# Reviewing a minibinder against a Methanobacterium UspA domain protein

The starting design was a 76-residue minibinder with three helices and a short strand, seated against a helix and a strand of a UspA domain-containing protein from Methanobacterium.

Target sequence: MYEKILLPTDGSENAKRAAEQAFQIGSRSGAEILVLYVVETPRFSGIRSVNKAELKKELEQDVQRVFDEYSHMLTGIIDGGKCRKDVKLDLKFKEGSPADKILKTIDEENIDLVVMGTAGRHGVNRFLLGSVAENTMRSAPCPVLVIR

Starting binder: DKEKEKIKKFLRKILGKDASEEEIDLLADLFLDIIFSVKDPKNVYLVFKPRGKDEKISELAEKVAKKMNEIFRESR

Predicted starting complex, target first:
């Protein structure tokens, strides 16, 4: 049984499909699910003087919207008469390289399963594994379930 | 329970004499919740590099994951 599942997300539709799968697994195991939202560094470091506070507010709203959506999805999965009702859902926001932050979070949070999608916000098509998923599969010290 | 016994039968078929019943029981716990949670196997890929010190359990788990990925693709 899994105790703590990492769900990296960028809010994309592919990430949402991965969230559904993570919630199905978590509802069976009673695992904690940690949603990890990573924003790439160039977006913050490239914006210096123009509407920095407004951009940060819009980002925070997007992160909150995604977490609210995932919370609703998890509640719907649990309500179907499934036995595991105490699945804990938490969010962490991090800025930087997604692959690097995923690997660091696995160690810091004692993650025993990663569930993630194949394409990020910048992916056009999902016929090939994204570099983040590929790096995670190669380097993670725990099982990785990849959702296309 | 019934679901775990189904997984253990599947694991015995894959691993045969390579795994003890104690090892089969541990592996069943690792794979149970994944196997019974997958709804669309053609869109799923599992990489199993378990955290742990037991090199044999890690090798067995990787073998099972590879076989599961083959089965997932063949269902298409």
């Amino acid at each position: 049984m899994y105790e703590k599942i990492l769900l990296p997300t960028d809010g994309s539709e592919n990430a949402k499909r991965a969230a559904e799968q993570a919630f199905q697994i978590g509802s069976r195991s009673g695992a904690e699910i940690l949603v990890l939202y990573v924003v790439e560094t160039p977006r913050f470091s490239g914006i210096r003087s123009v509407n920095k506070a407004e951009l940060k507010k819009e980002l925070e709203q997007d992160v909150q919207r995604v977490f609210d959506e995932y919370s609703h999805m998890l509640t719907g999965i649990i309500d179907g008469g499934k036995c595991r009702k105490d699945v804990k859902l938490d969010l962490k926001f991090k800025e930087g390289s997604p692959a690097d932050k995923i690997l660091k979070t696995i160690d810091e949070e004692n993650i025993d399963l990663v569930v993630m999608g194949t394409a990020g916000r910048h992916g056009v098509n999902r016929f090939l594994l994204g570099s983040v998923a590929e790096n995670t599969m190669r380097s993670a010290p725990c099982p990785v379930l990849v959702i296309r | 329970d019934k679901e775990k016994e189904k997984i253990k039968k599947f694991l015995r078929k894959i691993l045969g004499k390579d795994a003890s019943e104690e090892e089969i029981d541990l592996l069943a716990d690792l794979f149970l919740d994944i196997i019974f949670s997958v709804k669309d196997p053609k869109n799923v890929y599992l990489v199993f590099k378990p955290r742990g010190k037991d090199e044999k359990i890690s090798e067995l788990a990787e073998k099972v994951a590879k076989k599961m990925n083959e089965i997932f693709r063949e269902s298409r």

Every structure and ranking here came from computation, and no affinity was measured.

The binder's second helix ran along the target's N-terminus and its Q21–S29 helical stretch. Binder D33 formed a salt bridge with target R28, as did E3 from the first helix. Binder N43 through K49 lay beside target C142 through R148, paired by backbone hydrogen bonds. All replacements below were made in the binder.

## 1. D29→V/N43→W/L46→W

With D29→V/N43→W/L46→W, the design ranked far worse than the start. In the second helix, V29 lacked the aspartate's backbone hydrogen bond to target M1, and binder S37 lost its bond to target Q21. Both tryptophans kept the old contacts, W43 with target R148 and W46 with target L145. Their bulk may have shifted the binder, but no replacement was tested alone.

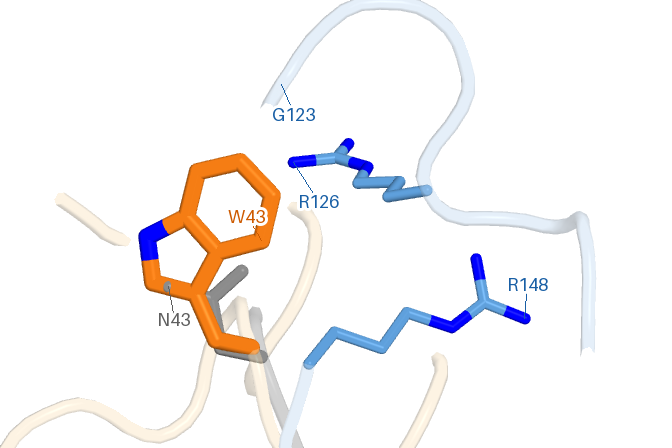
N43→W near target G123, R126 and R148, with the old side chain gray, the new one orange and target residues blue. In every panel, a dashed line is a polar contact in that particular model; a bond that most other predictions lack is treated as absent in the text.

## 2. D33→Y

D33→Y was predicted to be deleterious. The tyrosine still lay against target R28 and S29 and also reached M1, but the salt bridge to R28 and the hydrogen bond to S29 were gone. Extra aromatic surface apparently did not compensate for removing a carboxylate beside an arginine.

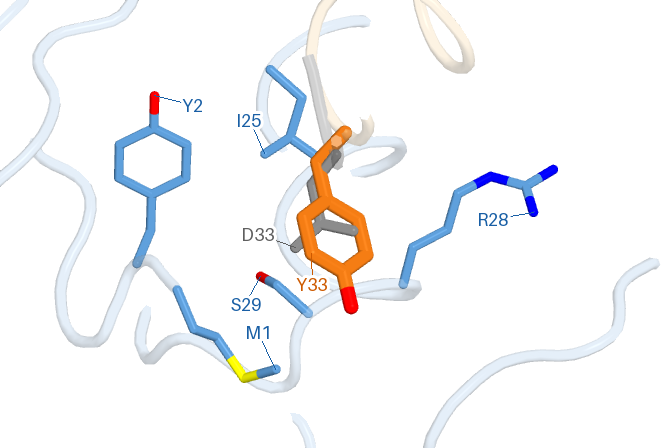
D33→Y with target M1, Y2, I25, R28 and S29.

## 3. L30→I/D33→N/V38→N

The design carrying L30→I/D33→N/V38→N ranked far worse than the start. It could not be placed reliably, so its contacts were unknown. Previously, the backbone of L30 had bonded to target Y2, and loop residue V38 had grazed target Q21. Losing the D33 charge opposite target R28 may have contributed, as may a β-branched isoleucine within the helix.

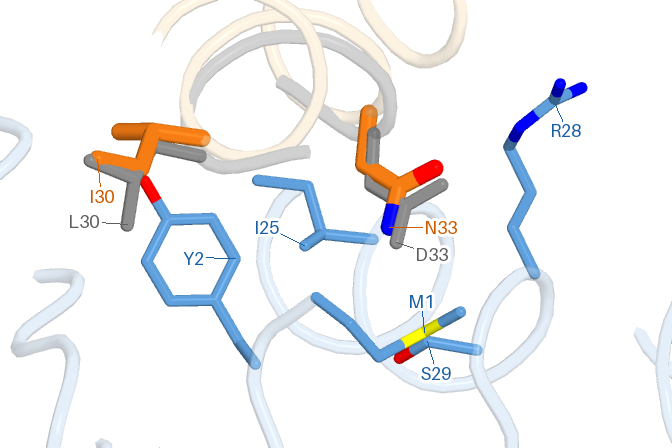
D33→N and L30→I with target M1, Y2, I25, R28 and S29.

## 4. S37→A/K49→R/S58→L

Together, S37→A/K49→R/S58→L were predicted to be neutral. Alanine preserved the serine's backbone bond to target Q21 and its fit against Q24 and I25. R49 kept a bond to the backbone of target R138 and leaned on that residue, but lost the backbone pairing with C142. Position 58, in the third helix, had no lasting target contact either way.

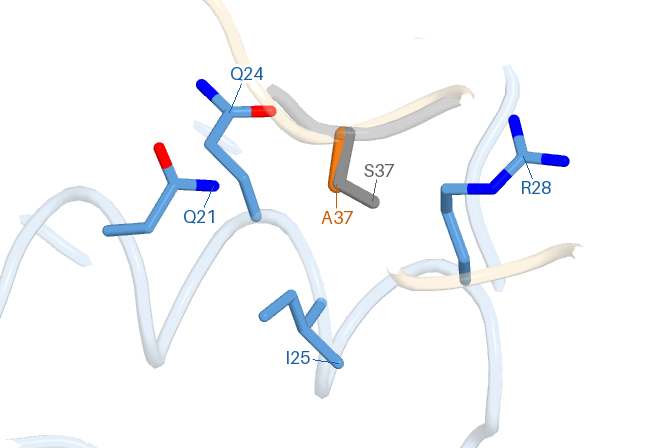
S37→A with target Q21, Q24, I25 and R28.

## 5. F48→L

F48→L ranked worse than the start. Both side chains, just past the binder's strand, rested on target P143, and binder D33 gained contact with target Y2. Aromatic rings stack well on proline, so leucine may have covered the same spot less effectively.

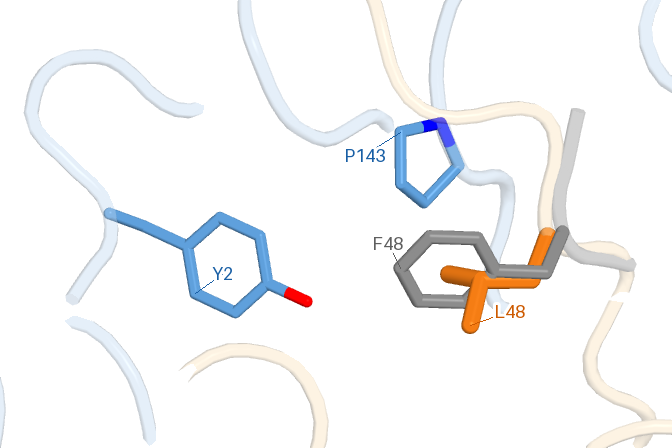
F48→L with target Y2 and P143.

## 6. L32→V

L32→V ranked better and was carried forward in the best design so far. This second-helix position only brushed target R28, before and after. The gain appeared further along, where binder S37 added a hydrogen bond to target Q21. The smaller side chain may have let the helix settle differently, although its own contacts did not explain the result.

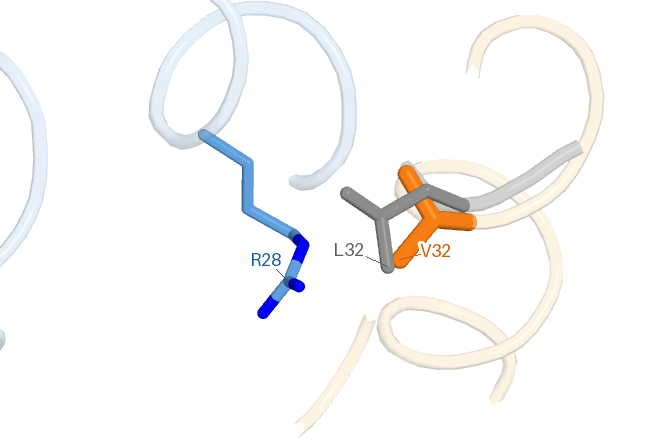
L32→V with target R28.

## 7. D33→K/L46→F/R51→L

Against the V32 design, D33→K/L46→F/R51→L ranked far worse. No dependable arrangement of the complex emerged. D33 had engaged target R28 and S29, L46 had covered target L145, and R51 had lain on target P141. Lysine facing R28 would be expected to repel it, but that effect could not be separated from the other replacements.

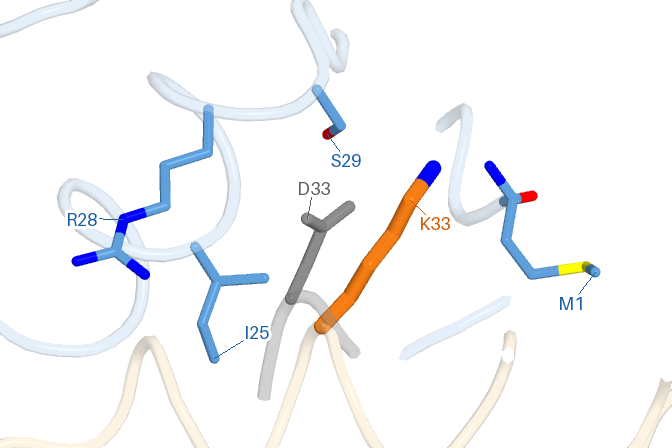
D33→K with target M1, I25, R28 and S29.

## 8. E3→P/D33→A/K39→Y

E3→P/D33→A/K39→Y was predicted to be strongly deleterious. The salt bridges to target R28 disappeared, as P3 made no stable contact and A33 touched target Y2 instead. In the loop, Y39 bonded to target E20 and lay against E20 and Q21, where lysine had only skimmed Q21 and Q24. Binder S37 lost its added bond to Q21. Leaving R28 without its acidic partners probably outweighed the tyrosine's new contacts.

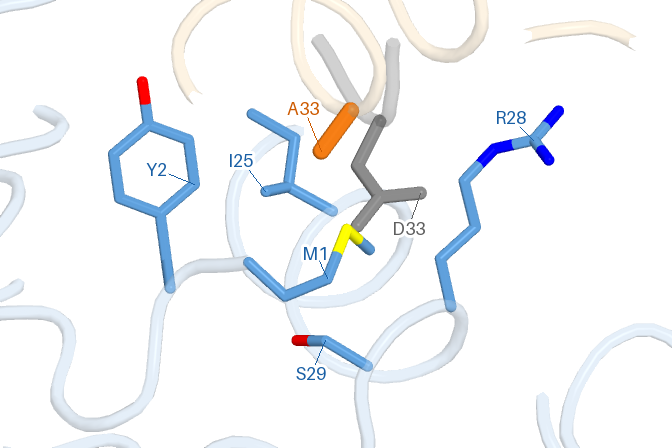
D33→A with target M1, Y2, I25, R28 and S29.

## 9. D29→R/K39→E/F72→W

D29→R/K39→E/F72→W was predicted to be beneficial, and all three joined V32 in the best design so far. R29 gave up the backbone bond to target M1, E39 hardly reached target Q24, and W72 in the third helix had no persistent target contact, like the phenylalanine before it. On the strand, binder V44 moved from target L145 to I147. These contacts offered no clear explanation, and no single replacement could be credited.

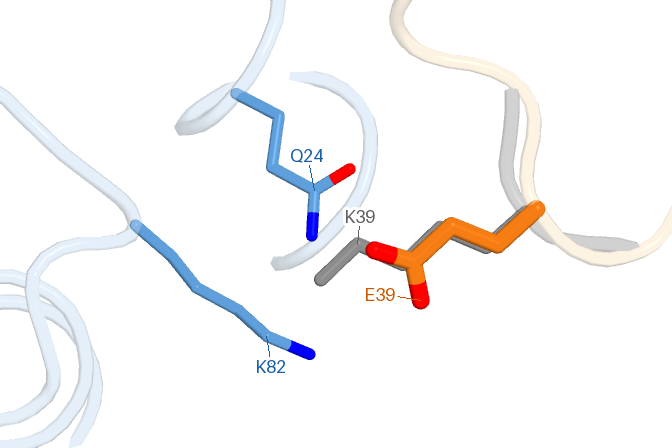
K39→E with target Q24 and K82.

## 10. L26→M/I34→F/K49→W

Adding L26→M/I34→F/K49→W made the design rank far worse. Position 26 stayed off the interface. I34 had nestled against target Y2, L113 and L145, and phenylalanine extended that contact to I25. W49 lay against target M137 and R138, bonding to the backbone of M137 instead of R138. Meanwhile, binder D33 lost its packing on target R28 and its bond to S29, and binder S37 lost a bond to target Q21. The larger F34 may have displaced the helix, though W49 could also have contributed.

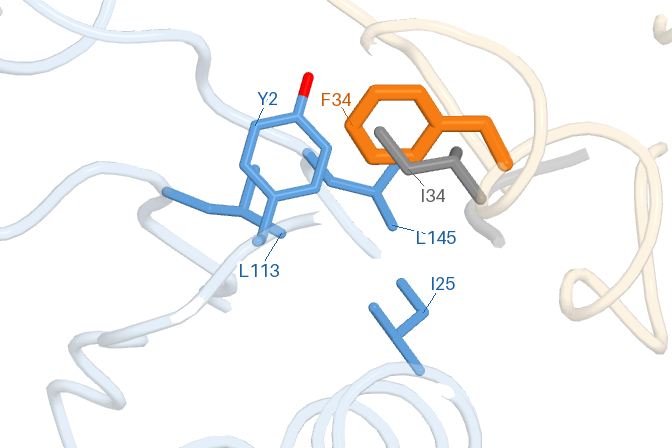
I34→F with target Y2, I25, L113 and L145.

## 11. K17→E

K17→E left the ranking essentially unchanged and was not kept. Neither residue at this loop position made sustained contact with the target, consistent with a charge reversal that had no partner to attract or repel.

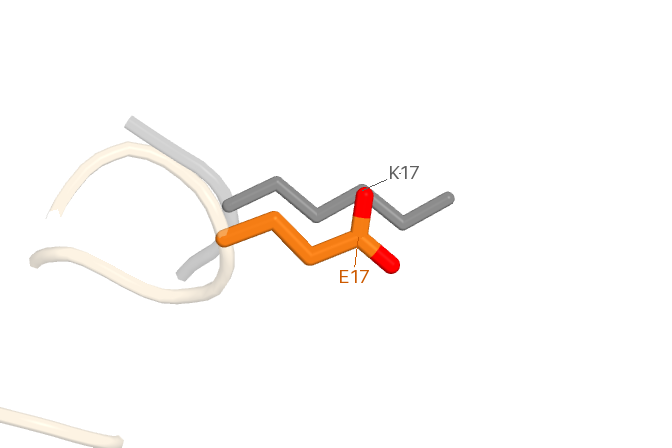
K17→E, with no target residue near enough to draw.

## 12. S37→F/N43→D/K49→L

The combination S37→F/N43→D/K49→L ranked far worse than the best design so far. Its placement was too uncertain to assign contacts. S37 had fitted against target Q21, Q24 and I25, where a phenyl ring may have lacked room. Leucine could not reproduce the K49 side-chain bond to the backbone of target R138, and whether D43 preserved the pairing with target R148 was unknown.

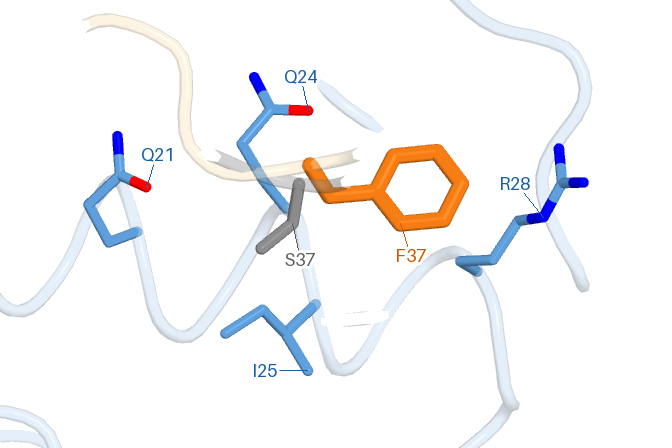
S37→F with target Q21, Q24, I25 and R28.

## 13. K42→Q

The prediction for K42→Q was neutral. This loop lysine had made only glancing contact with target R148, and glutamine made none that lasted. The positive charge seemed to matter little here.

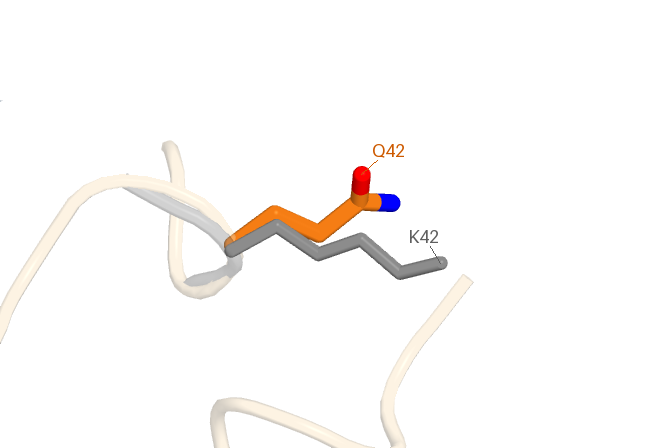
K42→Q, with no target residue within drawing range.

## 14. S37→A

On its own, S37→A ranked about level with the best design so far. Alanine lost the side-chain hydrogen bond to target Q21 but retained the backbone bond and the packing against Q24 and I25. This suggested that small size mattered more than the hydroxyl, and cast doubt on that bond as the reason for the gain in design 6.

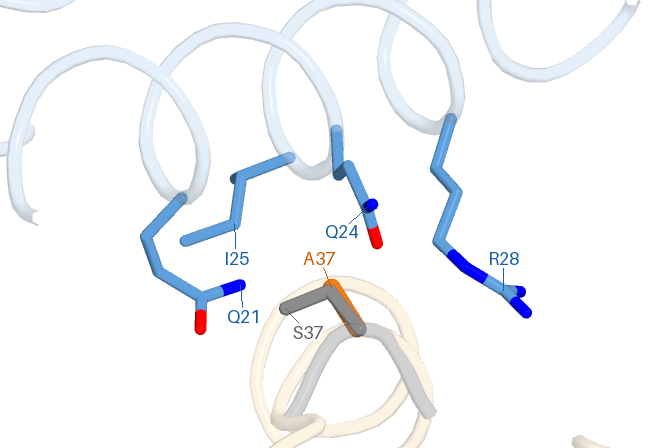
S37→A beside target Q21, Q24, I25 and R28.

## 15. V44→T/K49→R/E74→N

V44→T/K49→R/E74→N made no appreciable difference to the ranking. Threonine, shaped much like valine, kept the strand's contact with target I147 and added L145. R49 bonded to the backbone of target M137 instead of R138, while position 74 remained outside the interface. Binder E39 gained a bond to target Q24 as binder S37 lost one to target Q21, so small changes may have offset each other.

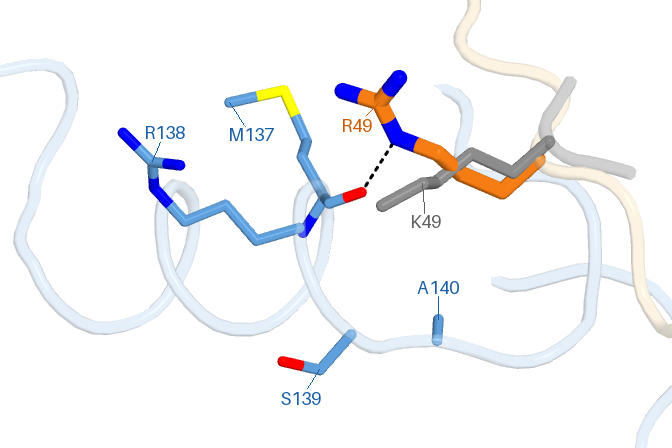
K49→R with target M137, R138, S139 and A140.

## 16. R51→K

R51→K was predicted to be neutral. The loop arginine had bonded to the backbone of target P141 and rested against P141 and C142. Lysine only skirted these residues and target I106, N110 and I111, suggesting that the arginine's closer contacts added little.

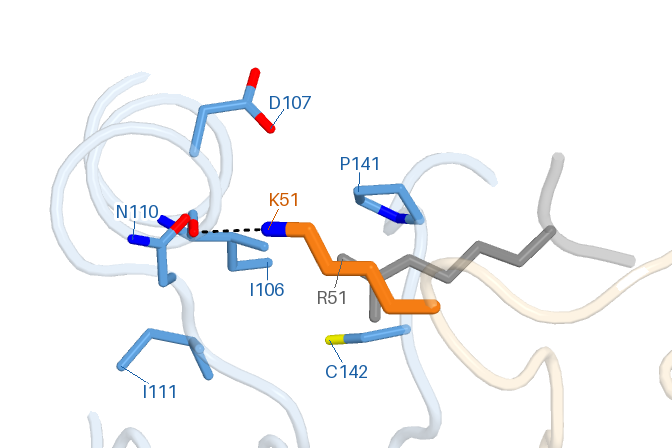
R51→K, with the old binder laid onto the new pose, near target I106, D107, N110, I111, P141 and C142.

## 17. N43→Y/Y45→L/V47→I

With N43→Y/Y45→L/V47→I, the design ranked worse. Backbone pairing with target R148, V146 and V144 survived, and L45 and I47 still met target M137. Y43 also reached target R126 and F127, binder V44 regained target L145, and binder R51 formed a backbone pairing with target P141. The added contacts did not explain the decline, though a poorer fit around M137 was one possibility.

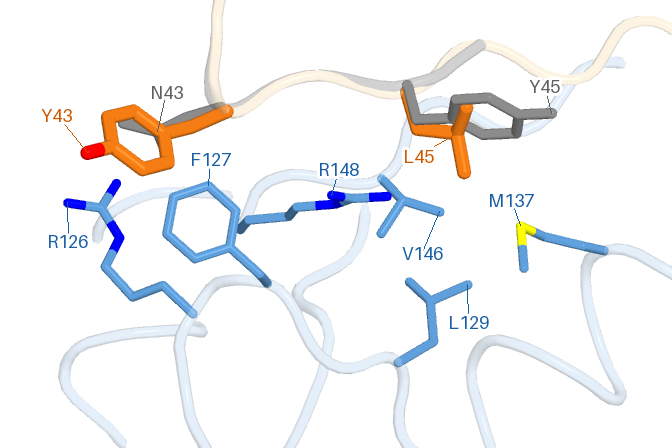
N43→Y and Y45→L with target R126, F127, L129, M137, V146 and R148.

## 18. R29→Y/N43→S/L46→I

R29→Y/N43→S/L46→I was predicted to be deleterious. Y29 gained hydrogen bonds and packing with target M1, which arginine had scarcely met. S43 kept the backbone bond to target R148 but no longer packed against it, and I46 stayed on target L145. Reduced cover of R148 or an altered fit on L145 might have been responsible, but the replacements were not separated.

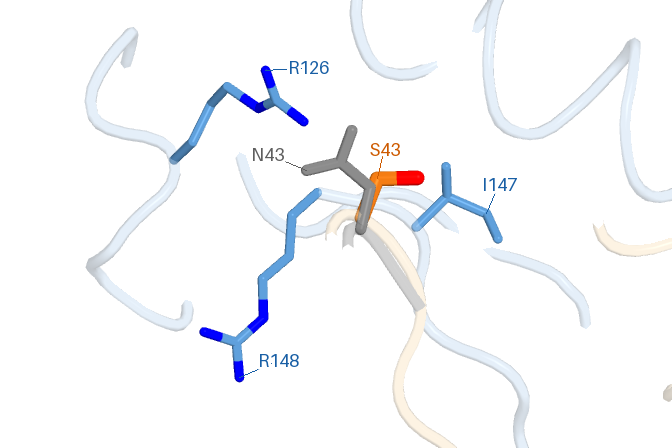
N43→S with target R126, I147 and R148.

## The final design

Design 9 was the overall best, carrying D29→R/L32→V/K39→E/F72→W. It ranked far better than the start, and its interface was predicted with confidence. None of its replacements made close target contact, so their benefit was probably indirect.

Final binder: DKEKEKIKKFLRKILGKDASEEEIDLLARLFVDIIFSVEDPKNVYLVFKPRGKDEKISELAEKVAKKMNEIWRESR

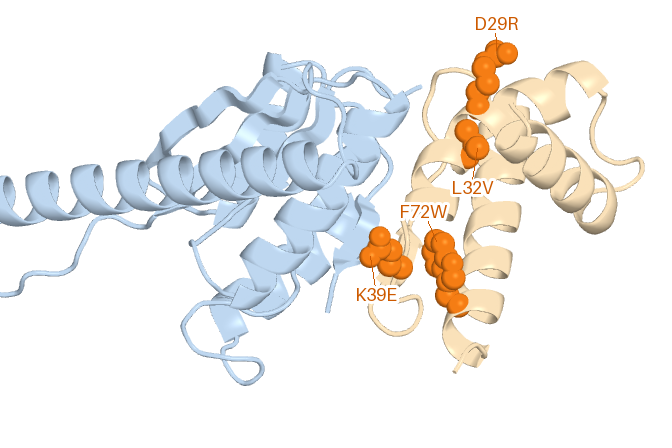
The final complex, with the target pale blue, the binder pale orange and side chains that differ from the start as orange spheres.

## What this target wants from a binder

The predictions favored a helix against target Q21–S29, together with a strand paired to target V144–R148. On the helical side, they favored acidic binder residues near target R28. Every design that replaced D33 ranked worse or far worse, although in the final model E3 supplied the salt bridge, while D33 packed against R28 and bonded to target S29 and M1. Binder I34 provided a medium-sized hydrophobic group for target Y2, L113 and L145, and position 37 suited a small residue, serine or alanine.

Along the strand, the favored binder residues were N43 against target R148, Y45 and V47 against M137, L46 against L145, and aromatic F48 against P143. Of these, only F48 was tested alone. Binder position 44 tolerated valine or threonine, and positions 49 and 51 accepted lysine or arginine.

The predictions argued against removing the acid at binder position 33 or the ring at 48. Less certainly, because the evidence came from combined replacements, they disfavored bulky aromatics at 34, 37, 43, 46 and 49. Added contacts often accompanied a worse ranking, and the predicted gains came from adjusting peripheral positions while keeping the central interface residues.